User: Which surface of the Bacteroidota chemotaxis protein CheW does this nanobody cover?

Target: MENQKTVEINSYLIFKIGEEEFAAHASKVQRILELQPITTIPKAQKYMKGVINLMGKVLPVIDARSKMGLPEKEPDNNTCIIVLEIKKGLRVVETGIIVDSVQSVIEIQKQEIQDPPALGVEVNTDFIHGLVKQDDKFIMILDVDNVFSTEEVVKLKEVSEDEPIEEVEKVHED

Starting nanobody: QVQLVESGGGLVQVGGSLRLSCVVSGSVSSIFEIGWYRQAPGKRREMVADIVVNGNLNYAGSVKGRFTISRDNAKKTSYLQMNNVKPEDTGVYYCRLMLSGGYWGQGTQVTVSS

Co-folded model of the target and the binder:
Amino acid sequence: MENQKTVEINSYLIFKIGEEEFAAHASKVQRILELQPITTIPKAQKYMKGVINLMGKVLPVIDARSKMGLPEKEPDNNTCIIVLEIKKGLRVVETGIIVDSVQSVIEIQKQEIQDPPALGVEVNTDFIHGLVKQDDKFIMILDVDNVFSTEEVVKLKEVSEDEPIEEVEKVHED
Amino acid sequence: QVQLVESGGGLVQVGGSLRLSCVVSGSVSSIFEIGWYRQAPGKRREMVADIVVNGNLNYAGSVKGRFTISRDNAKKTSYLQMNNVKPEDTGVYYCRLMLSGGYWGQGTQVTVSS
């Protein structure tokens, strides 16, 4: 790879879950959506809020607070859904994660990224790529492809392929 | 405080063209994800086009090939070029900046007449 070509876009989307700031590489972010009504699926897994219709496709939506082990929070006007592309082995799925807010896009150079410190014995950190210090606080960089286990990715794929989206608009009544 | 102001709406004949602008002002470092939405009478607001955080462009199927979204980060402005307009393009057009949870403009009316 050439140096000019491998000076990749080092753009990261910064978002909040609780009081903590997280980052995801821009290449993994398909889009950002406002929070919208989520259709609950019978027998949905506990980590799944449900599904939404994204341009004719079924998109499973996950609560990022639940995934991170944080307390639940009532949505507000800052709450939105980040649509991520997750690659696990040969599987590629899209999922929406509910976050408390979207903050900015910043450039993060690889040499600025520090290894994550130990977070405690009960915290799985496979989903954390690293940390970066900005001013007087840290931003936790996600390893997006490791946020979900292989089993969870299989279930996300099944939901996105098997569950129909019910339309709530009355456009077709006539 | 962030404010979005759409302009450029109006009356346009079927097959004609119109260019909408959205100027973002206030405490904003960049317009990293911005989109255009529209609302026809009696319908839900729908996405028309957006520029997502990685720079990719997305279009609703009904406008693909006819509309072009662009942005100028230096001017904090997004544009929607509407070509070959159809009656179903009639509606109020809103821009949306994805910051915090999203900011909306007040909208600009586009009316397509035969």

Reply: It mainly covers two stretches of the target, V29 to E34 and V102 to S104 and V105, both largely strand. With each chain numbered sequentially, the binder's CDR1 rests F32 against target V102, S104 and V105, while its E33 hydrogen-bonds to the backbone of target I32. Binder D50 in CDR2 and R96 in CDR3 form salt bridges with target R31 and E34, respectively. All structures and binding effects here are predicted, not measured.

User: Suppose the binder gets G102A. What happens to binding?

Reply: Predicted binding stays about the same, so the working design is unchanged. This CDR3 glycine has no steady contact, whereas alanine lies against target E34. The pose shifts: binder M98 also meets E34 and binder S100 gains a hydrogen bond to the target V102 backbone, but binder R96 loses its salt bridge. These changes may cancel.

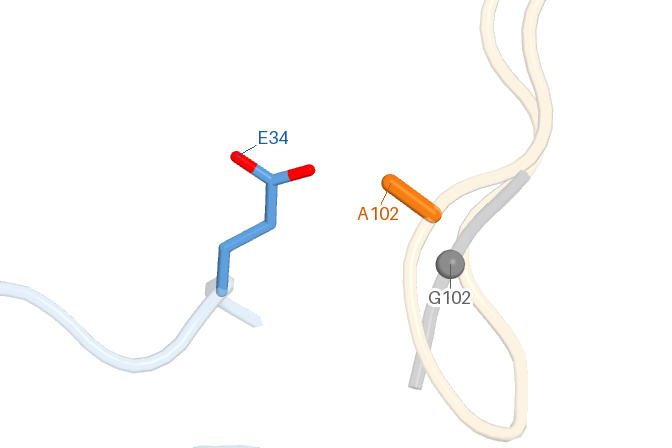
G102A beside target E34, with the old side chain gray, the new one orange and the target blue. The close-ups each come from a single predicted structure, whose polar contacts are dashed; the discussion ignores those that don't recur across predictions.

User: Does V53S with G101L reduce affinity?

Reply: Yes, predicted affinity falls sharply. Binder V53 in CDR2 sits against target V29, and G101 in CDR3 grazes target N77, N78 and C80. The mutant cannot be placed reliably, so lost hydrophobic contact and crowding by leucine are only possibilities.

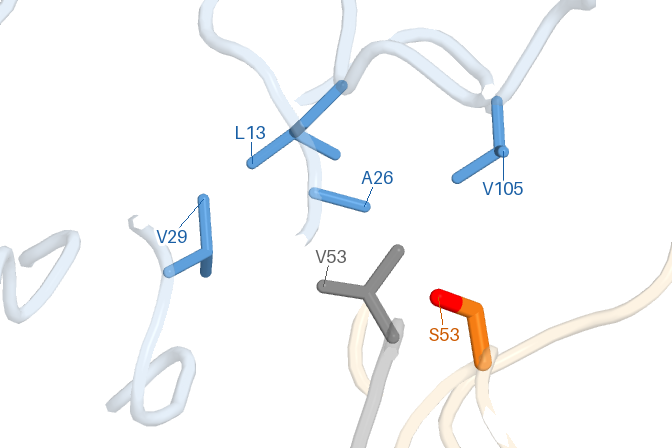
V53S, laid onto the earlier pose, with target L13, A26, V29 and V105.

User: Is the V52L mutant worse at binding than the working design?

Reply: Yes, it is predicted to be worse. The CDR2 valine leans on target Q30 and R31, and no dependable pose emerges with leucine. The longer side chain may fit poorly among its present neighbours.

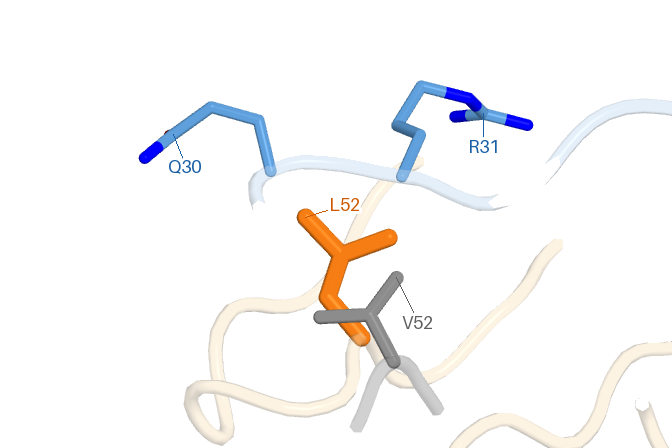
V52L beside target Q30 and R31.

User: How do E33F and V53F together affect the favourability of binding?

Reply: It goes down steeply in the prediction, leaving the pose uncertain. Phenylalanine cannot replace the side-chain hydrogen bond from binder E33 to the target I32 backbone, and a ring at binder position 53 may crowd target V29. Either could be responsible.

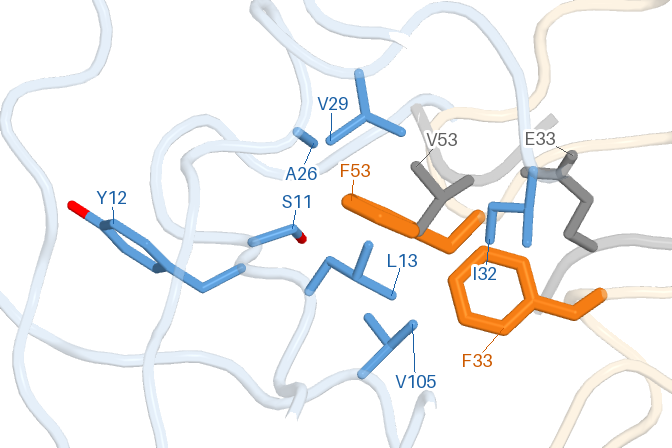
E33F and V53F with target L13, V29, I32 and V105.

User: What happens to binding with D50Y and S100F?

Reply: Computed binding decreases greatly, with no trustworthy pose. Tyrosine removes the charge that pairs with target R31. Binder S100 in CDR3 bonds backbone to backbone with target V102, an approach that a bulky ring might obstruct. The two effects cannot be separated.

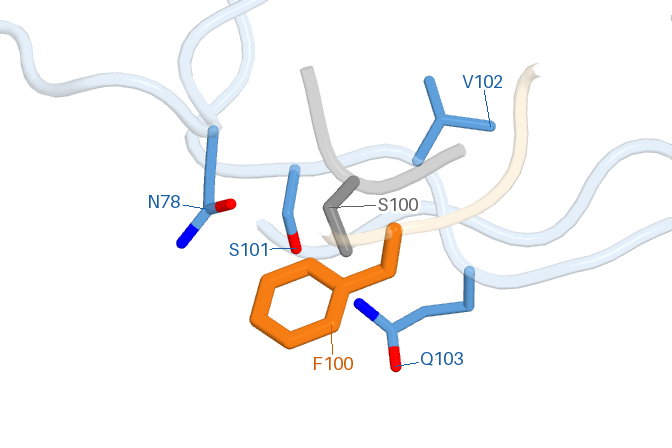
S100F with target N78, S101, V102 and Q103.

User: Does D50N with L99F reduce affinity?

Reply: Yes, modelled affinity decreases. Asparagine keeps aspartate's size but offers target R31 no negative charge, while binder L99 in CDR3 only brushes target V102 and Q103 to begin with. The mutant's placement is unclear, and neither mutation can be singled out.

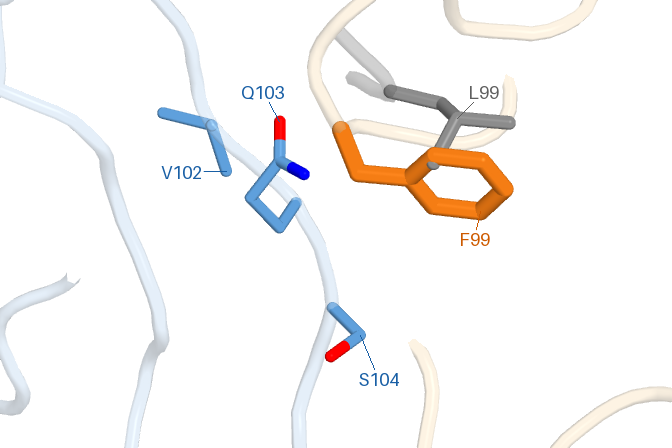
L99F with target V102, Q103 and S104.

User: Is the mutant with F32L and N54G worse than the working design?

Reply: Yes, it is expected to bind worse. Leucine may cover target V102, S104 and V105 less fully than the ring does. Glycine may loosen CDR2, where binder N54 skims target A26, S27 and V29. No firm pose is available to check either idea.

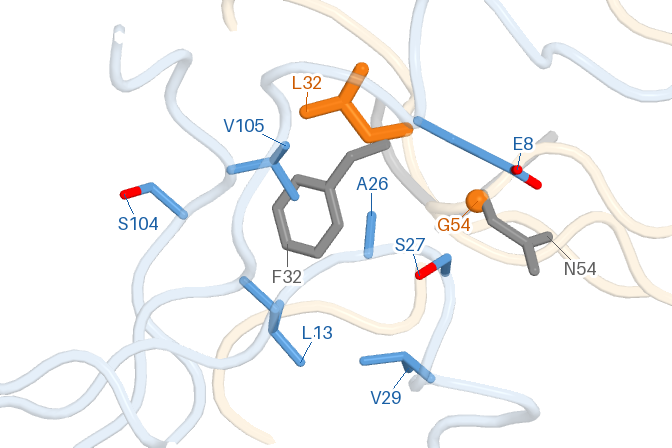
F32L and N54G with target A26, S27, V29, S104 and V105.

User: How is the favourability of binding affected by F32G with R96V?

Reply: It is predicted to drop a long way, and the pose is unresolved. The binder gives up both its ring against the target strand around V105 and its positive charge opposite target E34, plausibly weakening two parts of the interface at once.

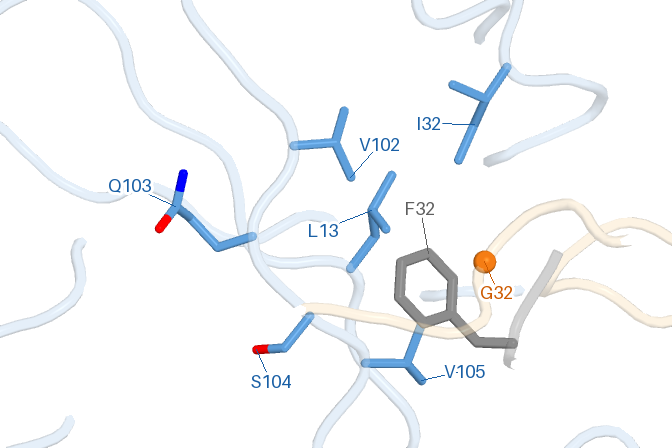
F32G with target L13, I32, V102, S104 and V105.

User: If D50W and R96G go in, what happens to binding?

Reply: Predicted binding decreases heavily, and the mutant has no reliable placement. Neither new residue is charged, so the original salt bridges to target R31 and E34 cannot form. Tryptophan's bulk or glycine's flexibility could add to the cost.

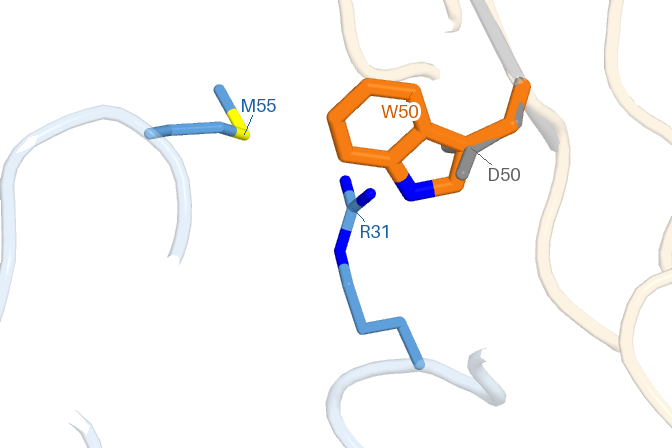
D50W, laid onto the earlier pose, with target R31 and M55.

User: Does R96D alone reduce affinity?

Reply: Yes, computed affinity is far lower. An acid replaces the arginine that lies against target E34 and pairs with its charge. The new pose is uncertain, but repulsion is a likely factor, since G102A loses the same bridge without a net penalty.

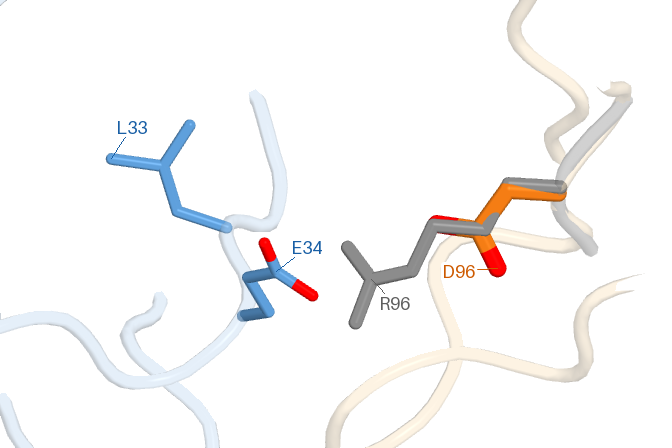
R96D, laid onto the earlier pose, with target L33 and E34.

User: Is the mutant with F32V and E33I a worse binder?

Reply: No, it is predicted to be roughly equivalent, and the starting sequence remains the working design. In a shifted pose, valine keeps only target V105 of the ring's partners. Isoleucine gives up the backbone hydrogen bond and the contact with target R31, but nestles against target I32 and V105. That hydrophobic contact may offset the losses.

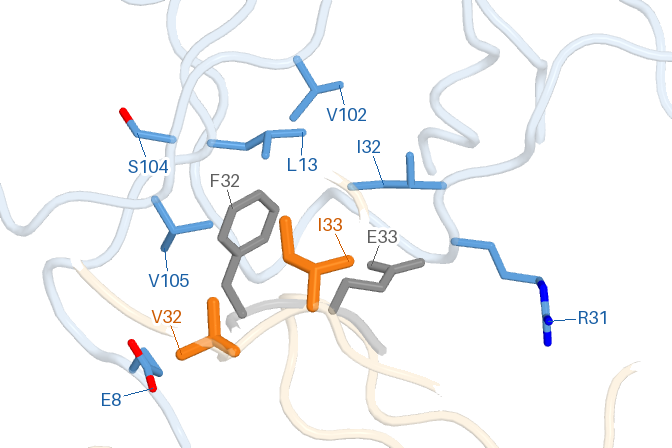
F32V and E33I with target R31, I32, V102, S104 and V105.

User: How does D50E affect the favourability of binding?

Reply: It is essentially unaffected in the prediction, so the mutation is not kept. The longer acid still pairs with target R31. Binder F32 gains contact with target I32, and binder S100 with target N78, while binder V52 loses its packing against target Q30 and R31.

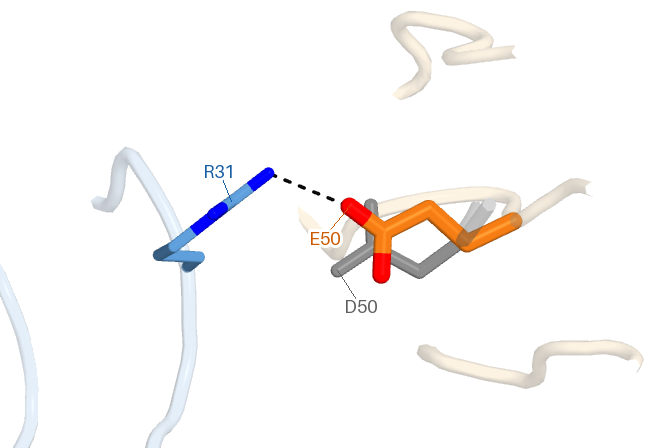
D50E beside target R31.

User: What happens to binding with N56R and G102A?

Reply: Predicted binding increases, and this becomes the working design. Neither original residue has a steady contact. Now the CDR2 arginine hydrogen-bonds to target Q30 and the alanine meets target E34. As the pose shifts, binder M98 replaces R96 in packing against E34, and binder S100 trades its backbone bond with target V102 for contact with target N78 and S101. Since G102A alone changes little, arginine's reach probably matters, by itself or with the alanine.

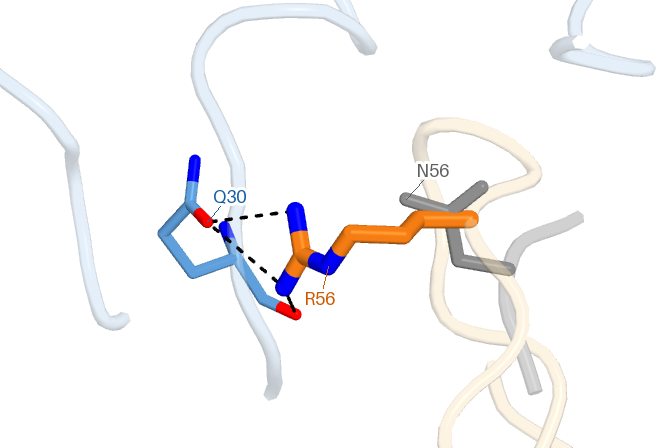
N56R beside target Q30.

User: Does adding G101R reduce affinity?

Reply: No, modelled affinity increases, and G101R is carried forward. Glycine grazes target N77, and arginine makes only glancing contact with target E34, N77 and N78. The backbone of binder A102 gains a hydrogen bond to target E34, while binder S100 leaves target S101. The benefit may come from a reshaped loop or from positive charge near that acid.

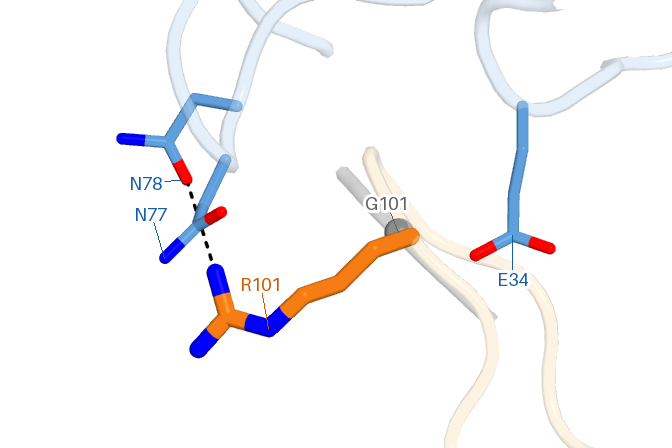
G101R with target E34, N77 and N78.

User: Is the R56L mutant worse than the working design?

Reply: Yes, it is predicted to be worse, so arginine stays. Binder R56 hydrogen-bonds to both the side chain and backbone of target Q30, whereas leucine merely brushes target K5. Binder N54 also loses contact with target S27. This suggests that a long hydrogen-bond donor suits the position.

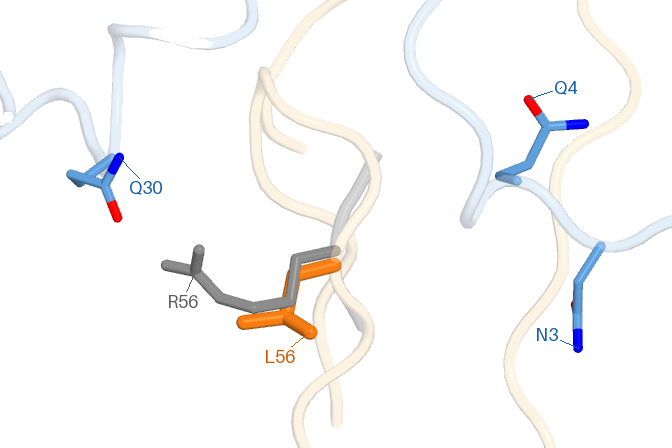
R56L with target N3, Q4 and Q30.

User: How is the favourability of binding affected by S29R?

Reply: It is expected to stay about level, and the mutation is left out. The CDR1 serine hardly reaches target S104, and arginine finds no lasting partner, so the extra charge seems to contribute little here.

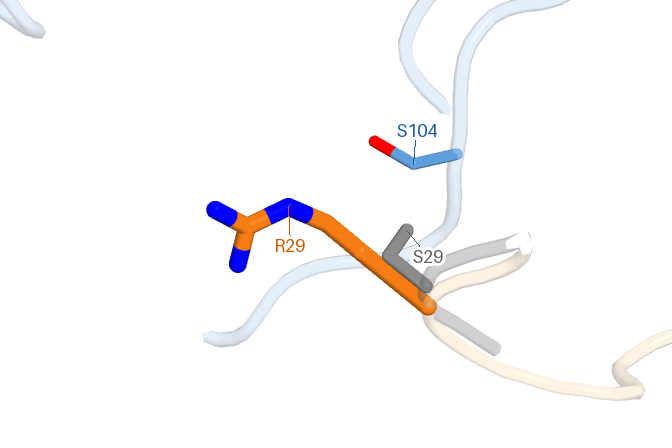
S29R with target S104.

User: Suppose E33Q and V52L are introduced. What happens to binding?

Reply: Predicted binding increases, and both join the working design. Glutamine loses glutamate's salt bridge to target R31 but still lies against it, keeps the bond to the target I32 backbone and adds packing on I32. Leucine presses on target Q30 and R31, which valine only skims by this stage.

Binder V53 gains a backbone bond with target Q30 and contact with R31, binder N54 swaps a hydrogen bond for packing at target V29, and binder D50 loses its salt bridge. Closer CDR2 contact may outweigh the lost charge pairs. V52L alone is unfavourable in the starting sequence, so its effect may depend on Q33 or the earlier mutations, and neither new mutation can take sole credit.

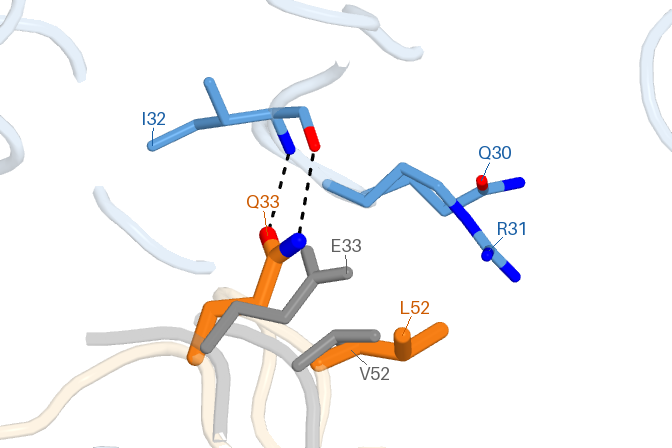
E33Q and V52L with target Q30, R31 and I32.

User: Which design comes out best overall?

Reply: The one carrying E33Q, V52L, N56R, G101R and G102A. It is predicted to bind far better than the start, with a confidently modelled interface.

Final nanobody: QVQLVESGGGLVQVGGSLRLSCVVSGSVSSIFQIGWYRQAPGKRREMVADILVNGRLNYAGSVKGRFTISRDNAKKTSYLQMNNVKPEDTGVYYCRLMLSRAYWGQGTQVTVSS

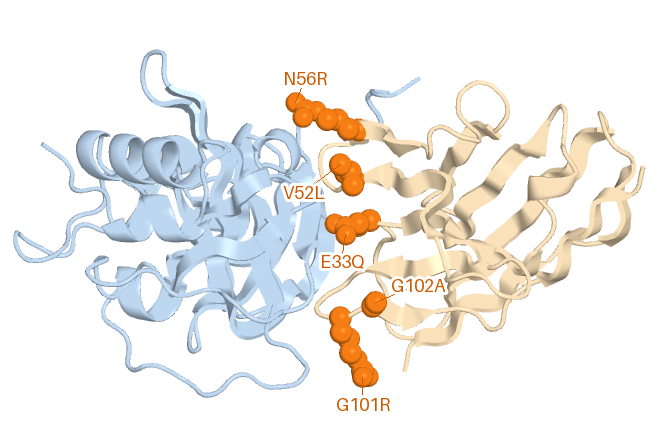
The whole final complex, with the target pale blue, the binder pale orange and the changed side chains as orange spheres.

User: What does this target want from a binder?

Reply: The predictions favour close packing and backbone hydrogen bonds along target V29 to I32. On the binder, that means hydrophobic L52 and V53, backbone pairing from V53 and N54, and a hydrogen-bonding glutamine at 33. Aromatic F32 covers target L13, I32, V102, S104 and V105, although valine at binder position 32 is tolerated alongside isoleucine at 33.

Around target E34, they favour binder R96 for charge pairing, M98 for packing, A102 for a backbone bond and R101 nearby, with small, polar S100 bonding to the backbones of target N78 and V102. Arginine is preferred over leucine at binder position 56, though its bonds to target Q30 are not evident in the final complex.

The clearest thing to avoid is an acid at binder position 96. Glycine at 32, serine or phenylalanine at 53, and aromatics at 33, 50 or 100 also look risky, but each appears only alongside another mutation, so its own cost is uncertain.